# Side-chain replacements in a minibinder against a PqqD family chaperone

The target was the HPr-rel-A system PqqD family peptide chaperone from Lamprocystis.

Target sequence: MKGTTPGGDRYLSPADTRVVATWGAESSVYCRRTGDTHLLSILPAELLAMLPPEPTDLETITTRMARSCAQPVTPEWTARIRSMLDELVRLELVDRLPE

Starting binder sequence: NEIFEELKNLNDYGILTFPNPKEAIEFLKELKKEFKKIIKTKEDFEKYFNVFKRALKLLAILDIVTISSPEDRKAVRELTQEYFKLFEKFEKEQ

All structures and effects on binding were computed, not measured.

## 1. Phe18 to Met and Arg54 to Met

In the starting binder, the first parent, strand residue Phe18 made a backbone hydrogen bond with target Thr37. Arg54, in helix 3, formed a salt bridge with target Glu26 and lay against Leu39. The mutant was predicted to engage the target far less tightly than the parent. It had no reliable pose. Loss of the salt bridge was a plausible cause, but the replacements were confounded.

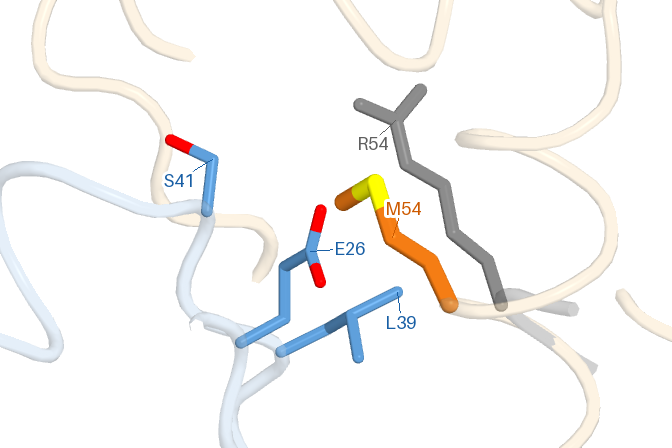
Binder Arg54 to Met beside target Glu26, Leu39 and Ser41, with the old side chain gray, the new one orange and target residues blue. Only one of the repeated predictions is pictured each time, with dashes for its possible hydrogen bonds; the text follows the consensus of the predictions, so the two can differ.

## 2. Asn11 to Leu and Gly14 to Ala

Both binder loop residues hydrogen-bonded through their backbones to target Ser41. The predicted effect of the replacements was much weaker binding. No dependable complex emerged. Glycine and asparagine adopt backbone angles that other residues disfavor, so either replacement may have distorted the loop.

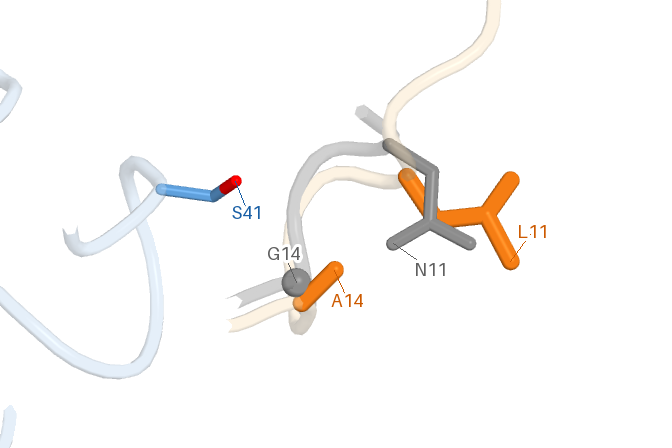
Binder Gly14 to Ala and Asn11 to Leu near target Ser41.

## 3. Thr17 to Ile and Leu56 to Tyr

On the binder's strand, Thr17 touched target Asp36 and hydrogen-bonded to His38. Leu56, in helix 3, rested on target Trp23. Following these replacements, the binder was expected to bind far less tightly. Its placement was uncertain. Isoleucine lacks threonine's hydroxyl, and tyrosine might have crowded the tryptophan.

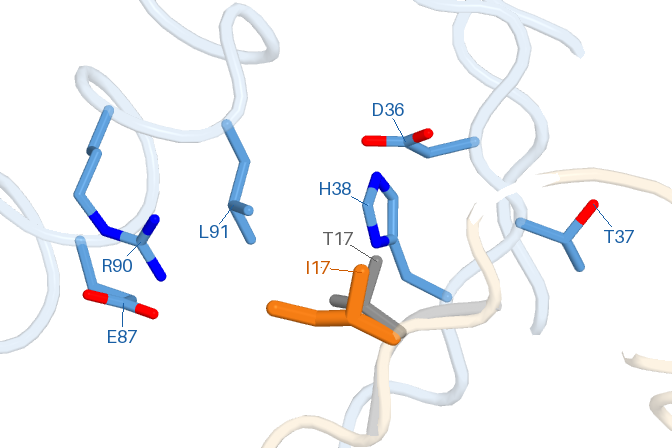
Binder Thr17 to Ile among target Asp36, Thr37, His38, Glu87, Arg90 and Leu91.

## 4. Thr17 to His and Arg54 to Glu

These replacements altered the binder's polar partners for target His38 and Glu26, respectively. The computed estimate was that they greatly weakened binding. No credible pose was found. Glu54 would set like charges together, and histidine may have been too bulky for position 17.

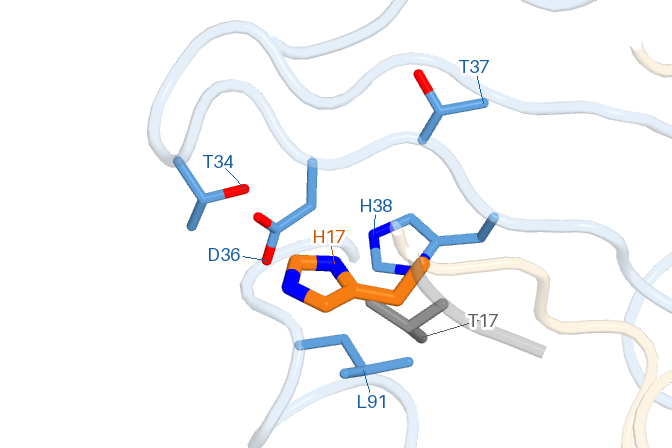
Binder Thr17 to His, overlaid on the parent's pose, with target Thr34, Asp36, Thr37, His38 and Leu91.

## 5. Tyr13 to Arg

Binder loop residue Tyr13 lay against target Leu43, Arg80 and Met84, with hydrogen bonds to Arg80 and, through its backbone, Ser41. The model estimated that the replacement diminished binding. The pose became uncertain. Arginine probably suited neither the hydrophobic neighbors nor the positive charge of Arg80.

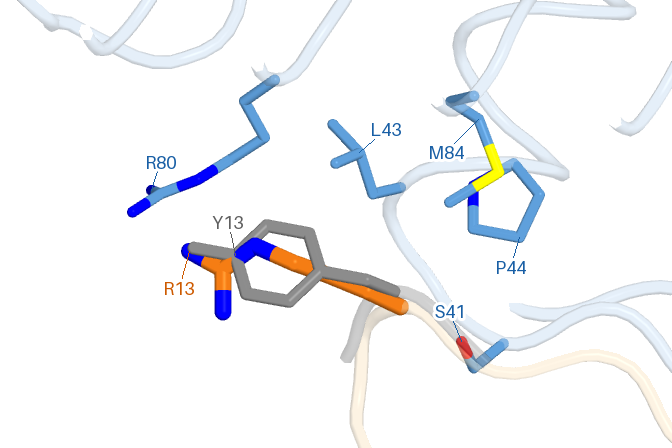
Binder Tyr13 to Arg beside target Ser41, Leu43, Pro44, Arg80 and Met84.

## 6. Leu58 to Ala

Leu58, in the binder's helix 3, only grazed target Ser28, Thr37 and Leu39. What the replacement did, in the prediction, was sharply reduce binding. No trustworthy pose remained. Such marginal contacts did not explain the loss; perhaps leucine supported the binder's own fold.

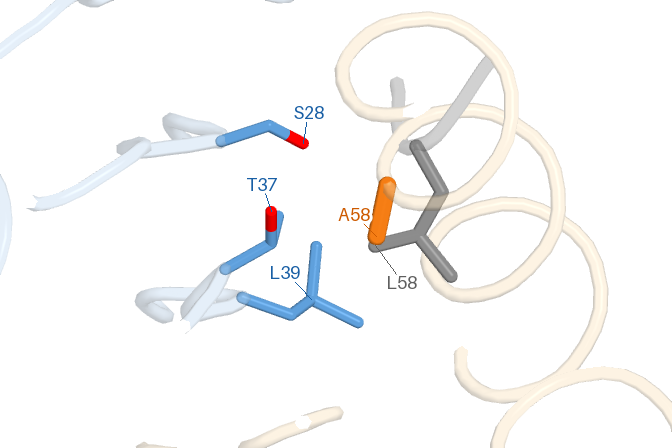
Binder Leu58 to Ala near target Ser28, Thr37 and Leu39.

## 7. Thr17 to Ala

This replacement alone trimmed the binder side chain that met target Asp36 and His38. The mutant was predicted to engage the target much less tightly than the parent. It could not be placed reliably. Isoleucine, histidine and alanine had all appeared in mutants predicted to be weaker, suggesting that the site needed threonine's combination of a hydroxyl and a compact, strand-favoring shape.

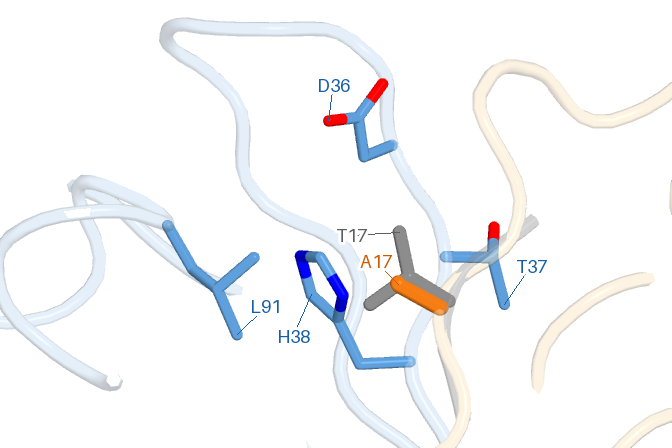
Binder Thr17 to Ala beside target Asp36, Thr37, His38 and Leu91.

## 8. Phe18 to Met

Binder Phe18, paired through its backbone with target Thr37, was now replaced alone. The predicted effect was neither stronger nor weaker binding, and the parent was retained. Met18 kept the hydrogen bond, which needs no particular side chain, although neighboring loop contacts shifted. This pointed to Arg54 to Met, alone or in combination, as the liability in mutant 1.

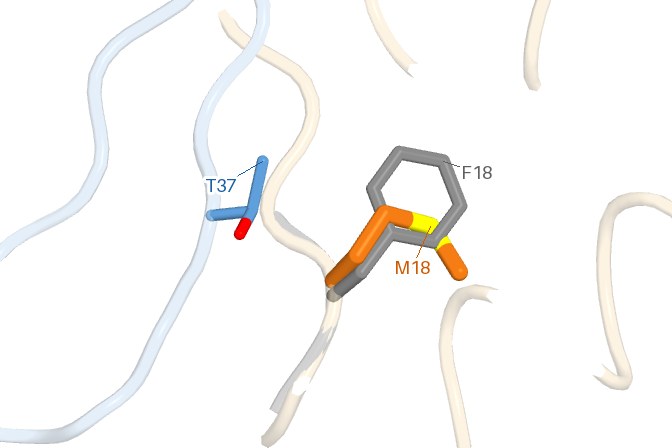
Binder Phe18 to Met beside target Thr37.

## 9. Ile61 to Val

Ile61, in the binder's helix 3, sat on target Val19, Val20, Ala21, Ser28 and Tyr30. Following the replacement, the binder was expected to bind more tightly, and it became the parent. Val61 kept Ala21, Ser28 and Tyr30, while binder Val65 reached target Val19. The smaller hydrophobic side chain may have let the helix settle better against the target's strands.

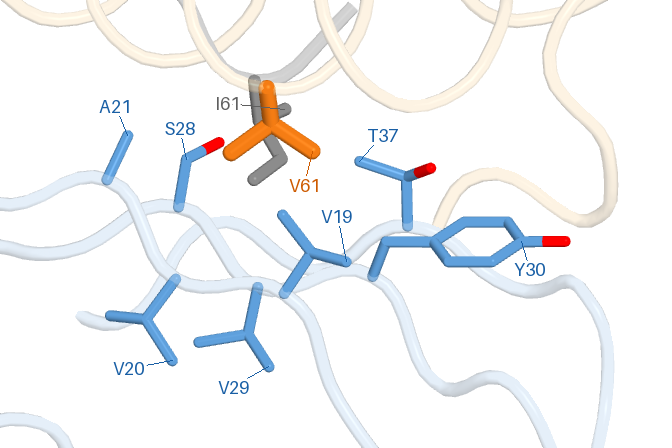
Binder Ile61 to Val over target Val19, Val20, Ala21, Ser28, Val29, Tyr30 and Thr37.

## 10. Leu16 to Ile and Lys57 to Ile

Binder strand residue Leu16 touched target Leu39 and paired with its backbone. Lys57, in helix 3, contacted target Trp23, Glu26 and Ser27, with hydrogen bonds to the Trp23 backbone and, from its own backbone, to Ser28. The computed estimate was that the replacements greatly strengthened binding, and both were carried forward.

Ile16 preserved leucine's contacts. Ile57 gave up the hydrogen bonds but extended its packing to Ser28 and Leu39, while binder Phe49 reached Trp23. Better hydrophobic burial at 57 and isoleucine's strand preference at 16 could each have contributed.

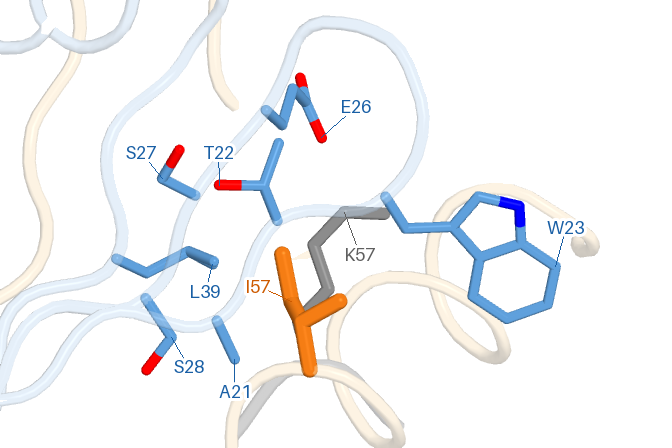
Binder Lys57 to Ile among target Ala21, Thr22, Trp23, Glu26, Ser27, Ser28 and Leu39.

## 11. Lys92 to Ile

Lys92, in the binder's helix 4, had no persistent contact with the target. The model estimated that the replacement did not appreciably change binding, and it was not kept. Ile92 also stayed clear of the interface, which probably explained the indifference.

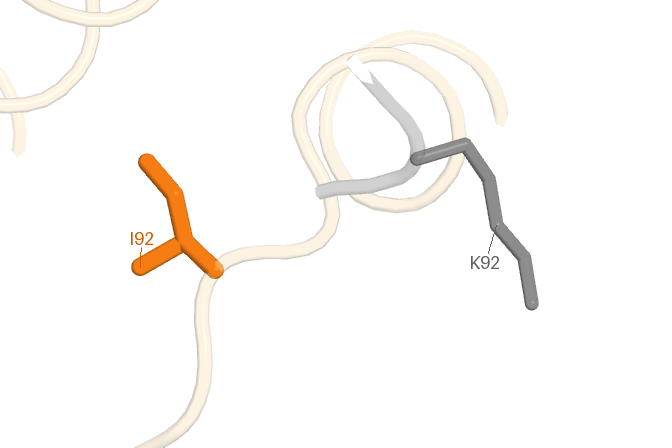
Binder Lys92 to Ile, with the parent overlaid on the new pose and no target residue near enough to draw.

## 12. Lys53 to Arg and Leu56 to Met

Both residues, in the binder's helix 3, leaned on target Trp23. What the replacements did, in the prediction, was boost binding, and this mutant became the parent. Both new side chains retained Trp23, binder Phe52 joined them, and Arg53 added a salt bridge to target Glu26. Arginine's reach and methionine's flexibility may both have helped, but neither was tested alone.

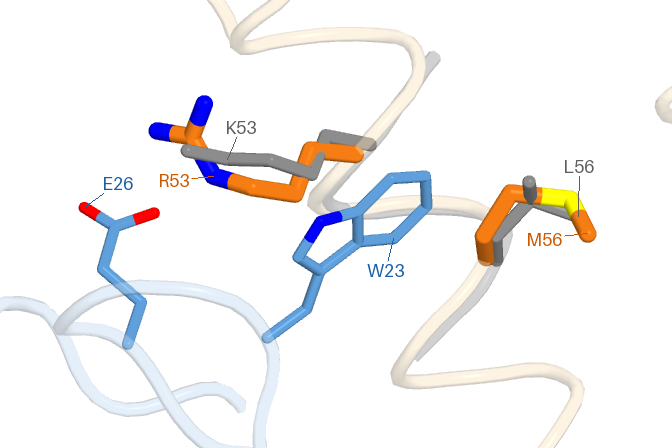
Binder Lys53 to Arg and Leu56 to Met beside target Trp23 and Glu26.

## 13. Leu10 to Pro and Val61 to Asn

Binder loop residue Leu10 touched target Leu39 and Ser41, while Val61 covered target Val20, Ala21, Ser28 and Tyr30. The mutant was predicted to engage the target far less tightly than the parent.

Pro10 scarcely reached Ser41, and binder Asp12 lost its backbone hydrogen bond with target Leu43. Asn61 hydrogen-bonded to the backbones of target Val19 and Ser28 but packed only against Ser28. Proline may have bent the loop, and the new polar bonds probably did not repay the lost hydrophobic packing.

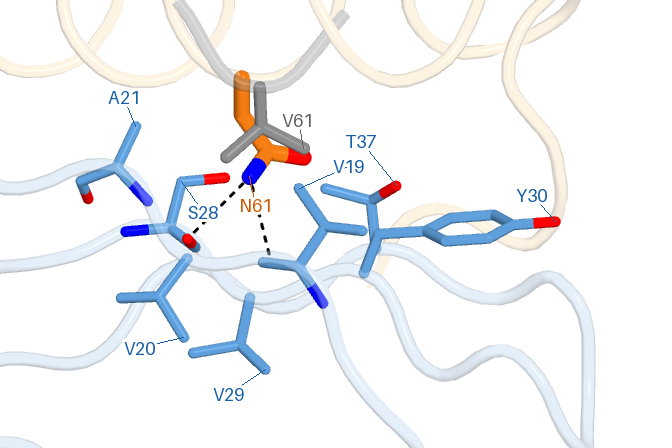
Binder Val61 to Asn over target Val19, Val20, Ala21, Ser28, Val29, Tyr30 and Thr37.

## 14. Pro19 to Lys and Glu91 to Ile

Binder loop residue Pro19 brushed target Gly35 and Asp36, whereas Glu91, in helix 4, made no lasting contact. The modelled effect was essentially unchanged binding, so the parent stood. Lys19 formed a salt bridge with Asp36, Ile91 remained uninvolved, and binder Val65 lost target Val19. An ion pair at the rim may gain little because water competes for both charges.

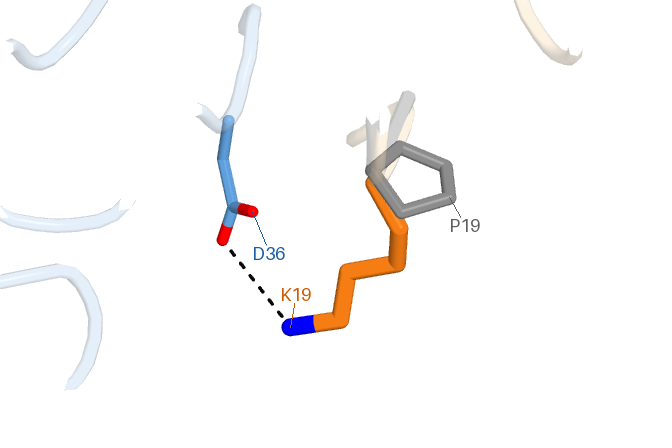
Binder Pro19 to Lys beside target Asp36.

## 15. Ile3 to Ala and Asp63 to Tyr

Neither Ile3, in the binder's helix 1, nor Asp63, in helix 3, consistently touched the target. Following the replacements, the binder was expected to bind about as tightly as the parent, which was retained. Neither new residue engaged the target, and the small contact shifts elsewhere apparently mattered little.

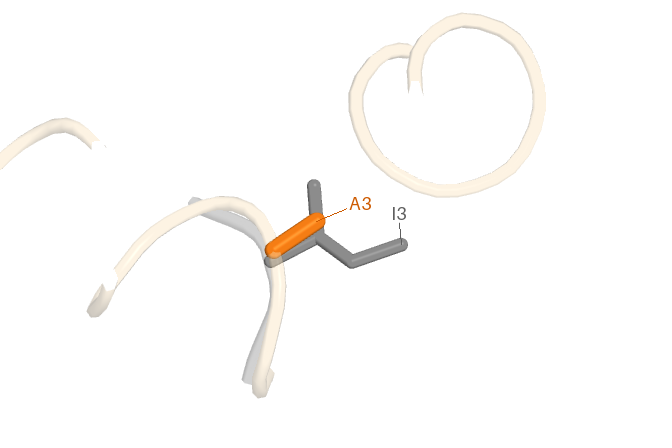
Binder Ile3 to Ala, with no target residue near enough to draw.

## 16. Asn11 to Tyr and Ile15 to Phe

Binder Asn11 made a backbone hydrogen bond to target Ser41, and strand residue Ile15 nestled against target Leu40, Pro44 and Leu91. The computed estimate was that the replacements greatly weakened binding. Tyr11 exchanged the hydrogen bond for contact with target Glu26, while Phe15 kept isoleucine's partners and added Glu87 and Leu88. The wider contacts did not explain the loss; crowding or a strained loop might have.

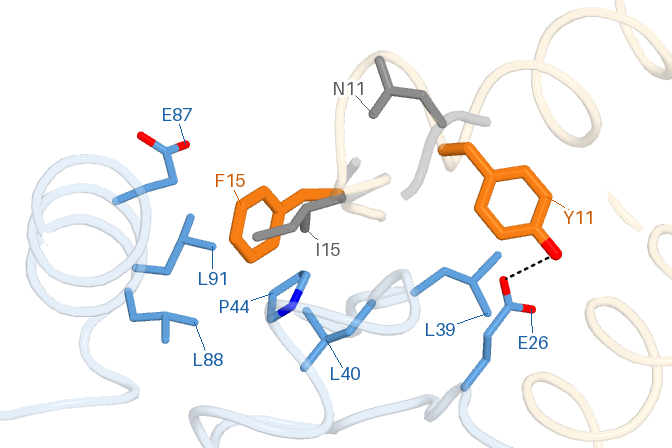
Binder Ile15 to Phe and Asn11 to Tyr with target Glu26, Leu39, Leu40, Pro44, Glu87, Leu88 and Leu91.

## The resulting design

Mutant 12 was the best overall, with a confidently modelled interface and much stronger predicted binding than the start. It carried Leu16 to Ile, Lys53 to Arg, Leu56 to Met, Lys57 to Ile and Ile61 to Val.

Final binder sequence: NEIFEELKNLNDYGIITFPNPKEAIEFLKELKKEFKKIIKTKEDFEKYFNVFRRAMILLAVLDIVTISSPEDRKAVRELTQEYFKLFEKFEKEQ

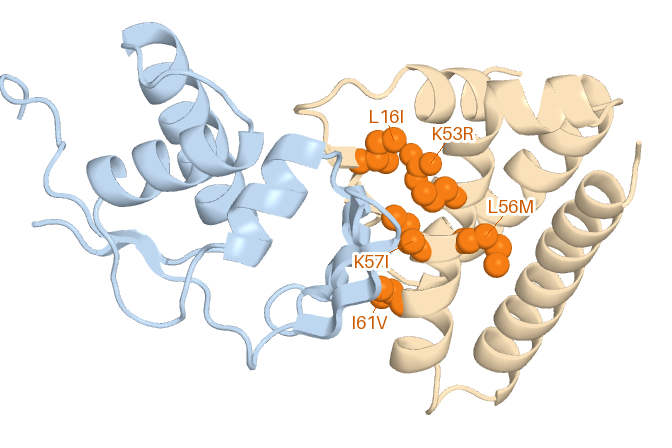
The final complex, with the target pale blue, the binder pale orange and side chains differing from the start as orange spheres.

## What the target wanted

The predictions favored a binder whose loop and strand paired with the target's backbone at Thr37, Leu39, Ser41 and Leu43. The clearest side-chain preferences there were binder Thr17 against target His38, and Tyr13 against target Leu43 and Arg80. Binder Asn11, Gly14 and Ile15 seemed best preserved, although each was replaced only in a pair.

On the binder's helix 3, the predictions favored compact hydrophobic residues: Val61 over target Ala21 and Tyr30 and, tested alongside Ile16, Ile57 between target Trp23 and Leu39. Binder Phe49, Phe52, Arg53 and Met56 surrounded target Trp23, while Arg53 and Arg54 complemented target Glu26.

They disfavored replacing binder Thr17, shortening Leu58 and placing a positive charge at 13. Paired replacements also cautioned against removing the positive charge at 54, putting proline at 10 or making 61 polar. Changes away from the interface and a salt bridge at its rim brought no predicted gain.